Engineer: The target is a Roadblock/LAMTOR2 domain-containing protein from Oomycota, with this sequence: MSLWCRCLSRRRGDLQRRMLFQEQFERIKTVYPGTSYVCLLDGDTGDMIAQSETTEVNTDEFTRTIINLKDAALQFAATLNQIDPQVVHVRGAQGMFSCYGSAHMILAFYSEMPGVGLEMFDCFEADKRIEPITGELHRILDANQGNKRRYRA

The starting minibinder is: MKTKEEKLDELAEKLYKAALKLNKKFGDEDAQIKIPSEQELKKRKDGFTIIIPDFGDDKEKPFKITIIAKDKKK

The predicted pose of the binder on its target:
């Protein structure tokens, strides 16, 4: 249940969209229980579409670093004649930063995983469980675009 | 111009620098970077692992990045 993002104002397509994003961000915790920060970026511009907290994590340096990570990973795979990676995981000692790319969207999040080794966590199974979440996020973004077009088209 | 290996080295450095910045953002500023064991990284089933060379004075703390490439059959 949204505790502090629940709003009942009418002209609020953007606020309703943010609530829908937050619901999907909570679903990530069913896959990665220690998830403490989530963001959704425009994959083309690097603009922050939404994030899970009101923290001031949204800086140009932060979003640029995520874009640089994805770009370098894509170029690395291409140089090795591999298919485009659909996800990049950065595993540290305290947790894992994950970047899932989809059309026009990057879903990135940090998950605390103290004491959990890589062999105890199946990244490929987790990726499959994240797919429906990214799909729903994409639908939420497209639905707001379609509503605008019905007024202007 | 650049060889394939030189290009891969540059890309690995970019990956490492970006990953380090992200880890610091969510990790512990006051703790040494802890390196996952190679046994932990060997458990990958599908994909490949990039071992990032040491880029600092502390040669005992390489930061390893795992890139998982899905089968193209999907």

Analyst: Every structure and effect here comes from computational prediction, with no binding measurements behind it.

Engineer: Following A19G, K25M and K64E together, how does the binder compare with the starting design?

Analyst: It is predicted to bind better, and becomes the current lead. In the binder's first helix, Lys25 only grazes the target's Val57 and Phe62, whereas Met25 rests against both and against Glu61. An uncharged, flexible side chain plausibly suits that largely greasy patch. Gly19 loosens the hold alanine has on target Val90, and position 64, in the third strand, trades a faint contact with target Arg91 for faint ones with His89 and Phe124. The pose also shifts, and no single change can take the credit.

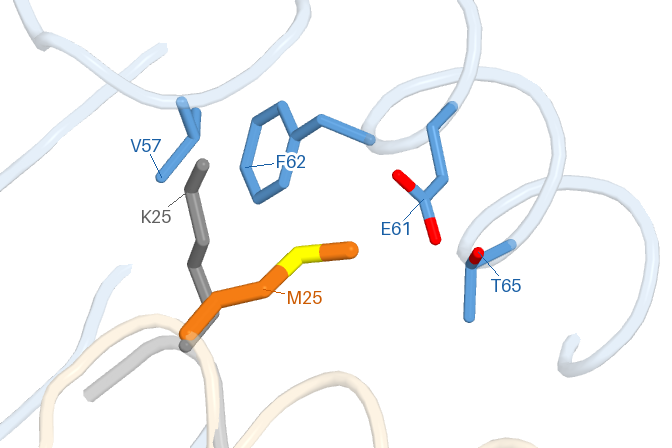
K25M is shown near target Val57, Glu61, Phe62 and Thr65, with the old side chain gray, the new one orange and target residues blue. Dashes in these pictures mark polar contacts in a single prediction; a bond that most other predictions lack is treated as absent in the text.

Engineer: Tell me what A69S does to affinity.

Analyst: It leaves predicted affinity about unchanged, so the lead stays. Ala69, in a binder loop, has no steady contact with the target, and serine merely brushes target Ile83. The added hydroxyl seems to find little to do.

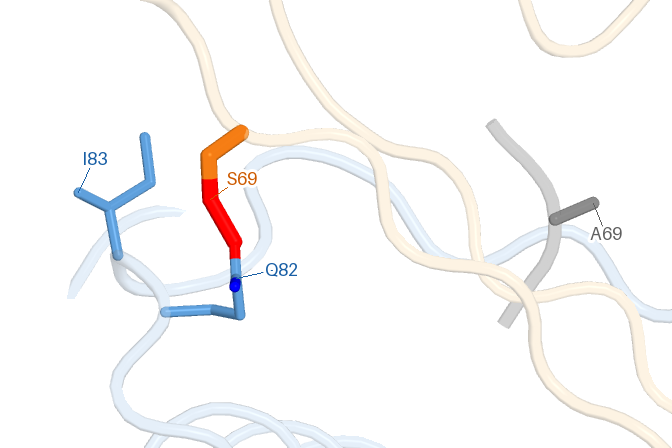
A69S is shown beside target Gln82 and Ile83, with the old binder laid onto the new pose.

Engineer: Is a candidate with L11F, L15S and F63M an improvement on the current lead?

Analyst: No, it is predicted to be a large step backward, with no reliable placement on the target. In the lead, binder Leu11 lies against target Gln75 and Phe76, Leu15 against Ala72, Ala73 and Phe76, and Phe63 against Ala77 and Pro85. Serine probably leaves a polar gap on that nonpolar surface, and a ring at 11 may crowd it, but the three effects cannot be separated.

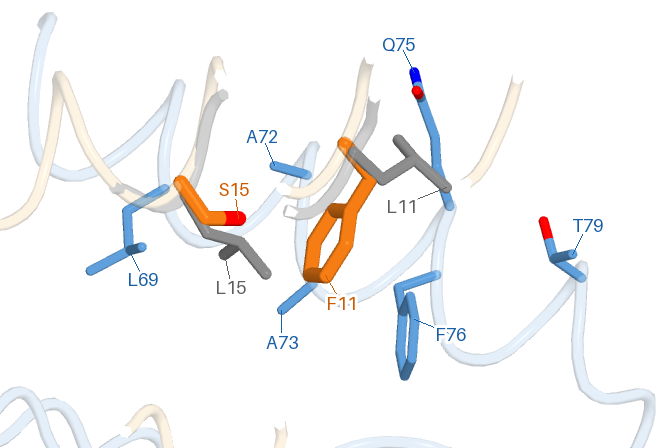
L11F and L15S are shown with target Leu69, Ala72, Ala73, Gln75, Phe76 and Thr79.

Engineer: In which direction does K14Y shift affinity?

Analyst: Downward; predicted affinity drops, and the change is discarded. Lys14, in the binder's first helix, just reaches target Ala72. Tyrosine leans on Ala72 and Asn68 and hydrogen-bonds to the latter. Meanwhile binder Phe26 gains target Val57, but Leu22 loses target Leu69. Perhaps the ring gains at the edge by disturbing a more valuable hydrophobic contact.

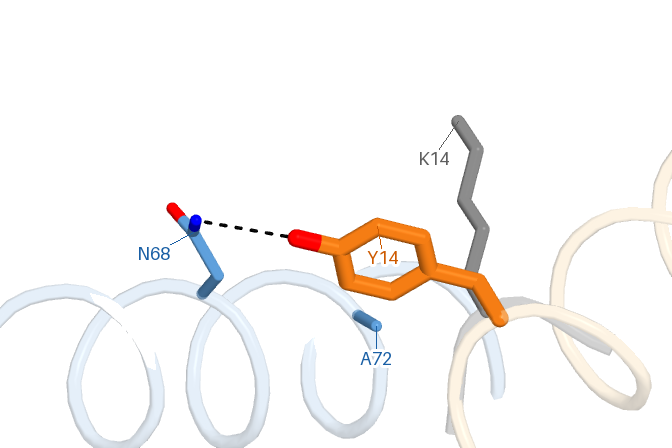
K14Y is shown with target Asn68 and Ala72.

Engineer: Is a candidate with L22D, I50F and F55T going to bind worse?

Analyst: Yes, far worse in the prediction, which finds no convincing bound arrangement. The lead's Leu22 nestles among target Phe62, Thr65, Ile66, Leu69 and Phe97, where burying a charged aspartate should be costly. That is only a suspicion, since the candidate also alters binder Ile50, which meets target Phe76, and Phe55, which meets Gln82.

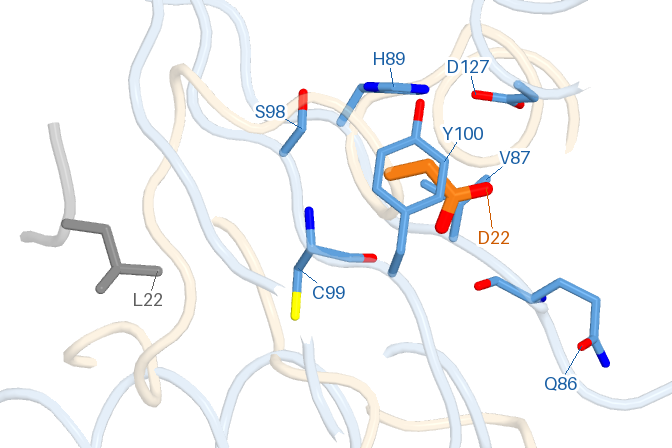
L22D is shown with the variant laid onto the earlier design's pose, alongside target Gln86, Val87, His89, Ser98, Cys99, Tyr100 and Asp127.

Engineer: Do F55P, I68L and A69I make a weaker or stronger partner?

Analyst: Apparently neither, going by the prediction, so none is kept. Binder positions 68 and 69 have no steady contacts in the lead. Leu68 now forms backbone hydrogen bonds with target Gln86 and Val87 and touches Val87, His89 and Phe124, while Ile69 meets Gln82 and Ile83. However, Pro55 gives up target Gln82, and binder Asp28 loses Tyr110. Gains and losses may cancel.

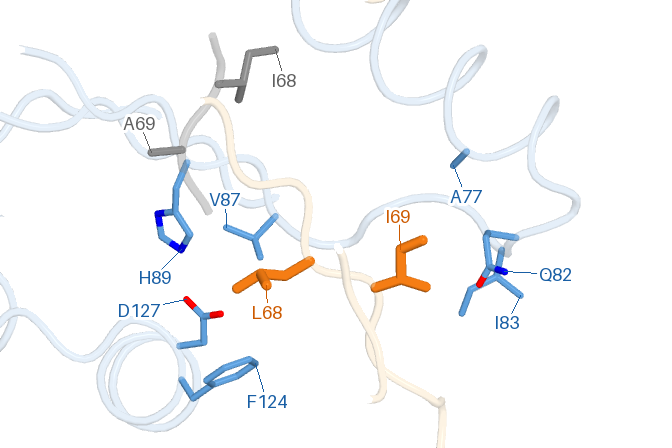
I68L and A69I are shown with target Ala77, Gln82, Ile83, Val87, His89, Phe124 and Asp127, with the old binder laid onto the new pose.

Engineer: Following A18S, N23S and P53K, how does the binder compare with the current lead?

Analyst: It is predicted to bind comparably, and the lead stands. Binder Ser18 keeps alanine's contact with target Leu69. Asn23 skims the target around Val90, Gly92 and Tyr110, while Ser23 skims only Val90. Loop position 53 stays clear of the target either way. The pose shifts, bringing binder Ile68 onto target Val87 and Lys70 onto Gln86, which could mask a loss.

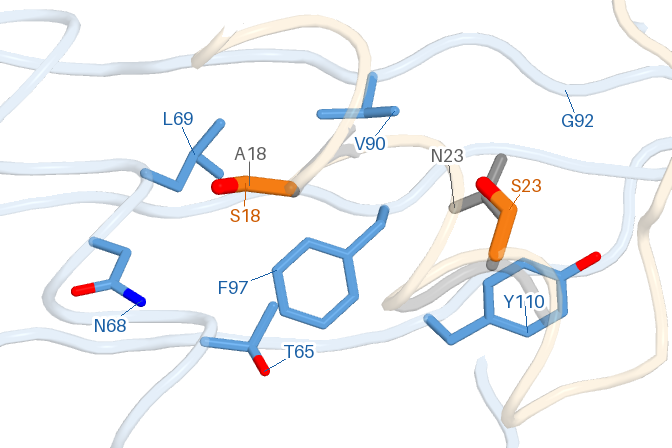
A18S and N23S are shown with target Thr65, Asn68, Leu69, Val90, Gly92, Phe97 and Tyr110.

Engineer: What does Q39M do to affinity?

Analyst: It raises predicted affinity, and this candidate becomes the lead. Neither glutamine nor methionine at this binder loop position holds a steady target contact, so the effect looks indirect. The pose moves: binder Phe48 gains target Leu80, Ile68 gains Val87 and Ala69 gains Pro85, while Asp28 loses its hydrogen bonds to Gly95 and Tyr110. The contacts do not reveal why methionine prompts this.

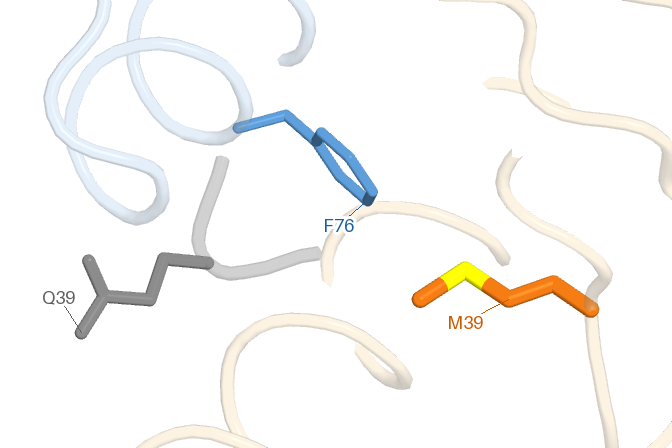
Q39M is shown with target Phe76, with the old binder laid onto the new pose.

Engineer: Is N23S alone an improvement on the current lead?

Analyst: No, a predicted step backward. Binder Asn23 lightly touches target Val90, Arg91, Gly92, Gly95 and Tyr110, and the shorter serine reaches only Val90 and Gly92. Binder Phe48 also loses target Gln82, and Ile67 loses Pro85. Asparagine's reach may help seat this lead, though the earlier lead tolerates serine alongside other changes.

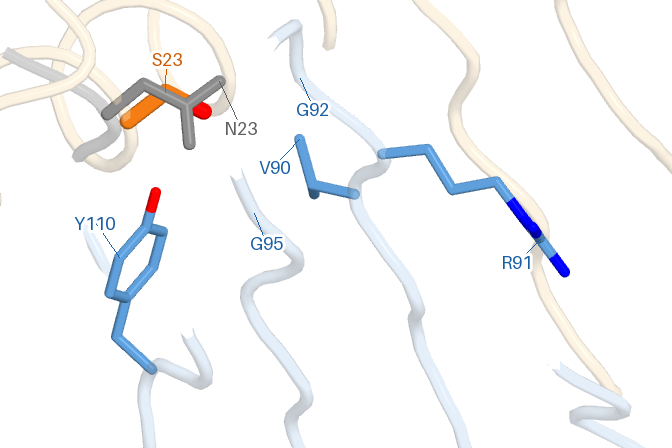
N23S is shown with target Val90, Arg91, Gly92, Gly95 and Tyr110.

Engineer: Which way does A69F move affinity?

Analyst: Neither way; predicted affinity holds about level, so alanine stays. Binder Ala69 touches target Pro85, and phenylalanine extends that to Ala77, Gln82 and Ile83. But binder Phe48 loses Ala77, Lys70 loses its backbone hydrogen bond with Ile83, and Asp71 loses its bond to Gln82. The ring seems to gain ground at its neighbors' expense.

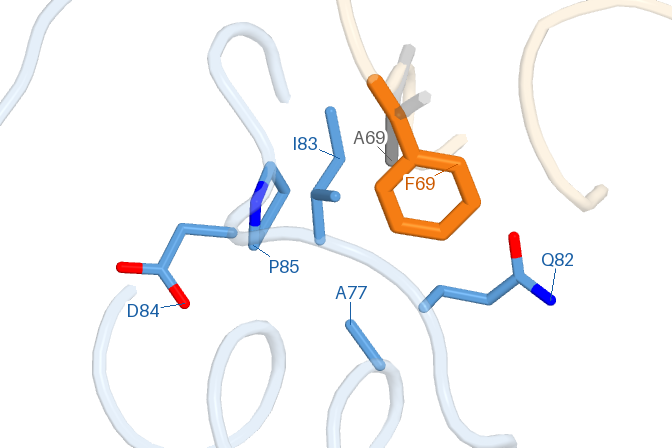
A69F is shown with target Ala77, Gln82, Ile83, Asp84 and Pro85.

Engineer: Is the I67V candidate going to bind worse?

Analyst: No, it is predicted to bind better, and takes over as lead. In the binder's third strand, valine touches the same target residues as isoleucine: Ala73, Pro85 and Val88. Elsewhere, binder Lys43 gains target Leu80, and the backbones of Arg44 and Gly47 hydrogen-bond to Gln82, which parts from binder Phe48 and Asp71. Trimming a carbon while keeping a branched, strand-friendly side chain may let the sheet settle more comfortably.

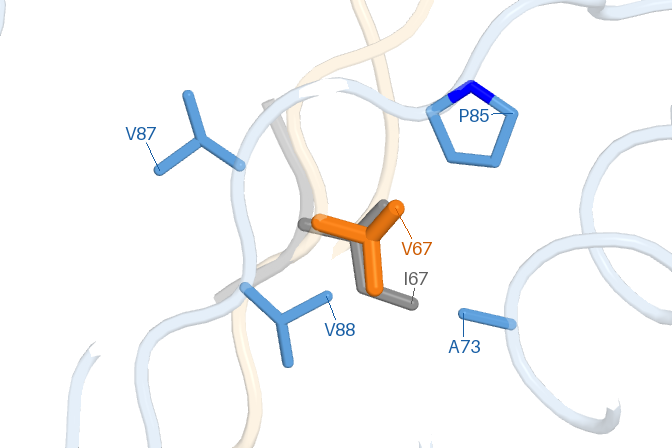
I67V is shown with target Ala73, Pro85, Val87 and Val88.

Engineer: Is the F48H candidate a weaker or stronger partner?

Analyst: Much weaker, the prediction suggests. Phe48, in the binder's second strand, sits against target Phe76, Ala77 and Leu80, while histidine makes no lasting contact. A smaller, polar ring probably suits this greasy patch poorly. Binder Lys43 also loses Leu80, and the hydrogen bonds from Arg44 to target Gln82 and from Asn23 to the Val90 backbone disappear.

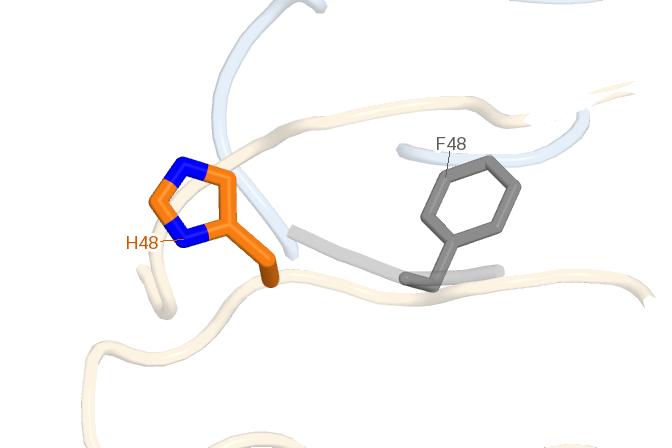
F48H is shown with the old binder laid onto the new pose and no target residue close enough to draw.

Engineer: With Val67 in place, how does A69F compare with the current lead?

Analyst: It is predicted to bind worse. The ring again expands alanine's contact with target Pro85 to Ala77, Gln82 and Ile83. This time the binder loses the Lys43 contact with Leu80, the Arg44 bond to Gln82 and the Asn23 bond to Val90. Bulk here seems to displace other contacts in both settings, at a greater cost in this one.

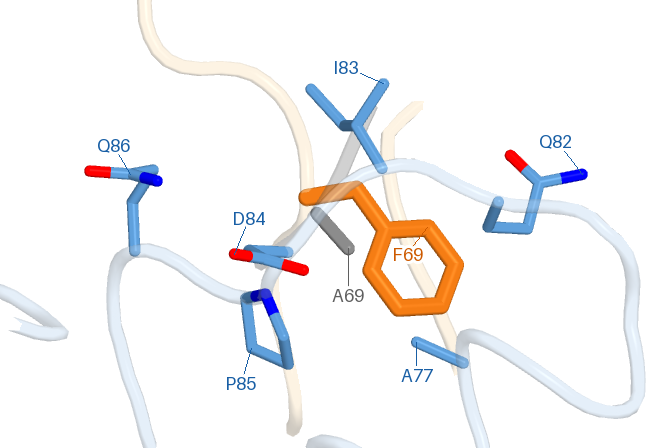
A69F is shown with target Ala77, Gln82, Ile83, Asp84, Pro85 and Gln86.

Engineer: Tell me what N23A does to affinity.

Analyst: It lowers predicted affinity. In this lead, binder Asn23 hydrogen-bonds to the backbone of target Val90, whereas alanine has no polar side chain and keeps no steady contact. Binder Lys72 picks up target Gln82, but Arg44 and Gly47 lose their bonds to it, and Lys43 loses Leu80. The amide plausibly helps hold the whole binder in position.

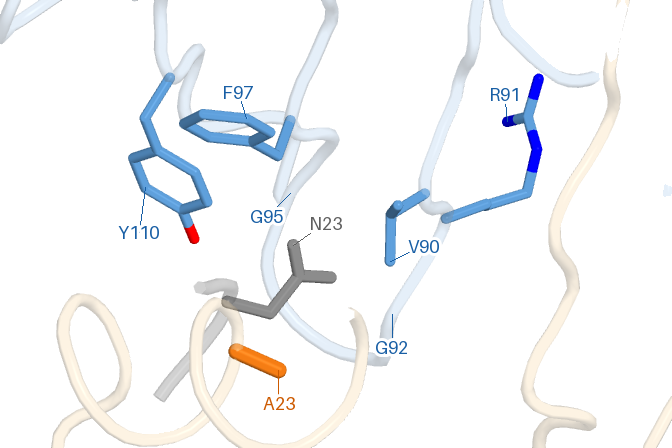
N23A is shown with target Val90, Arg91, Gly92, Gly95, Phe97 and Tyr110.

Engineer: Is I50L an improvement on the current lead?

Analyst: No, the two are predicted to be roughly equal, and isoleucine stays. Ile50, in the binder's second strand, touches target Phe76, and leucine lets that contact lapse. It may be dispensable because binder Leu8, Leu11, Leu15 and Phe48 also cover that ring.

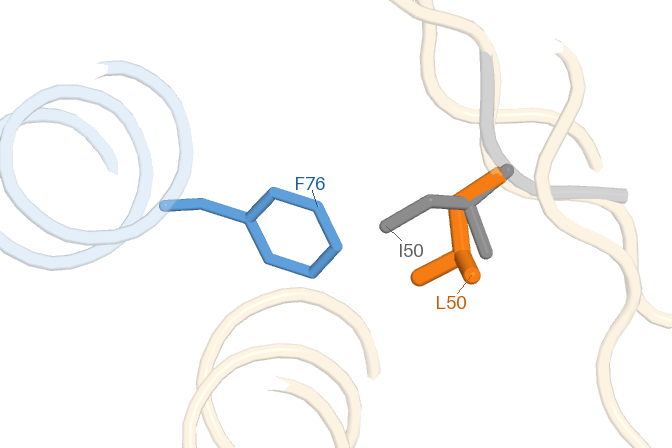
I50L is shown with target Phe76.

Engineer: In which direction does L22F shift affinity?

Analyst: Downward, according to the prediction. Phenylalanine meets the same target residues as leucine: Phe62, Thr65, Ile66, Leu69 and Phe97. Its binder neighbors suffer, however, with Lys21 losing contact with target Glu61, Met25 losing Val57, and Asn23 losing its bond to Val90. The larger ring probably props the helix away from a pocket that leucine already fills.

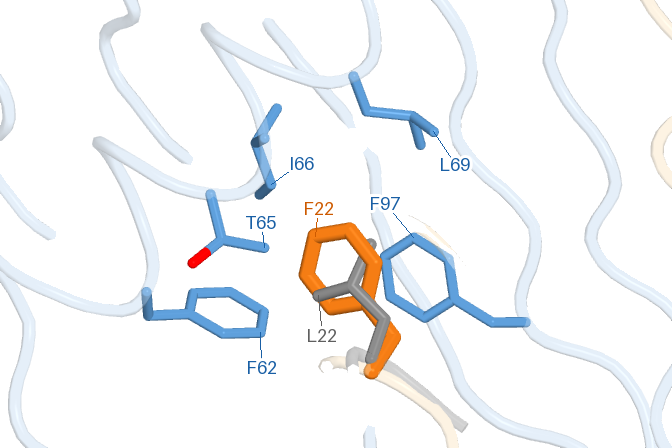
L22F is shown with target Phe62, Thr65, Ile66, Leu69 and Phe97.

Engineer: Is A18S alone going to bind worse?

Analyst: No, it is predicted to bind about equally, so the lead is unchanged. Both alanine and serine touch target Leu69 from the binder's first helix. As in the earlier combination, a small side chain seems sufficient, and the hydroxyl adds no evident benefit.

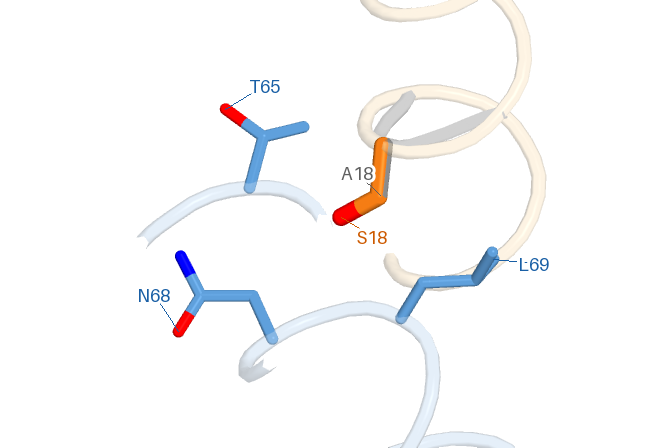
A18S is shown with target Thr65, Asn68 and Leu69.

Engineer: Which design comes out best overall?

Analyst: The one carrying A19G, K25M, Q39M, K64E and I67V. It is predicted to bind far better than the start, with a confidently modelled interface. Its sequence is: MKTKEEKLDELAEKLYKAGLKLNKMFGDEDAQIKIPSEMELKKRKDGFTIIIPDFGDDKEKPFEITVIAKDKKK

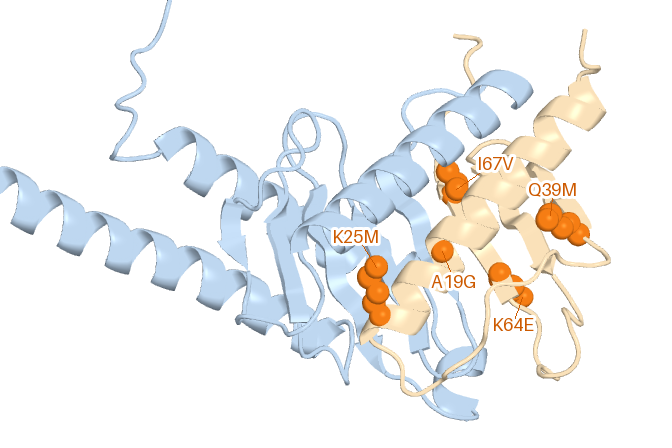
The whole final complex is shown with the target pale blue, the binder pale orange and side chains that differ from the start as orange spheres.

Engineer: What does this target want from a binder?

Analyst: The predictions favor a helix with a hydrophobic face, backed by a small sheet. Binder Leu8, Leu11, Leu15 and Phe48 cover the area around target Phe76, and Leu22 fills the pocket by Phe62, Leu69 and Phe97. Met25 and Phe26 extend the nonpolar face, though methionine's own contribution is not isolated. Position 18 accepts small alanine or serine.

Among polar contacts, the best model has binder Asn23 bonded to the target's Val90 backbone, and salt bridges from Lys21 to target Glu61 and Lys70 to Asp84. The binder's third strand pairs backbones with the target from Gln86 to Arg91. Compact valine is preferred to isoleucine at binder position 67, and methionine at 39 appears to help indirectly.

The predictions argue against histidine at 48, a shorter side chain at 23, and aromatic bulk at 14, 22 or 69. Polar residues at 15 and 22 also look risky, though they appear only in combinations. Overall, the models favor side chains that fit without displacing their neighbors' contacts over those that simply touch more of the target.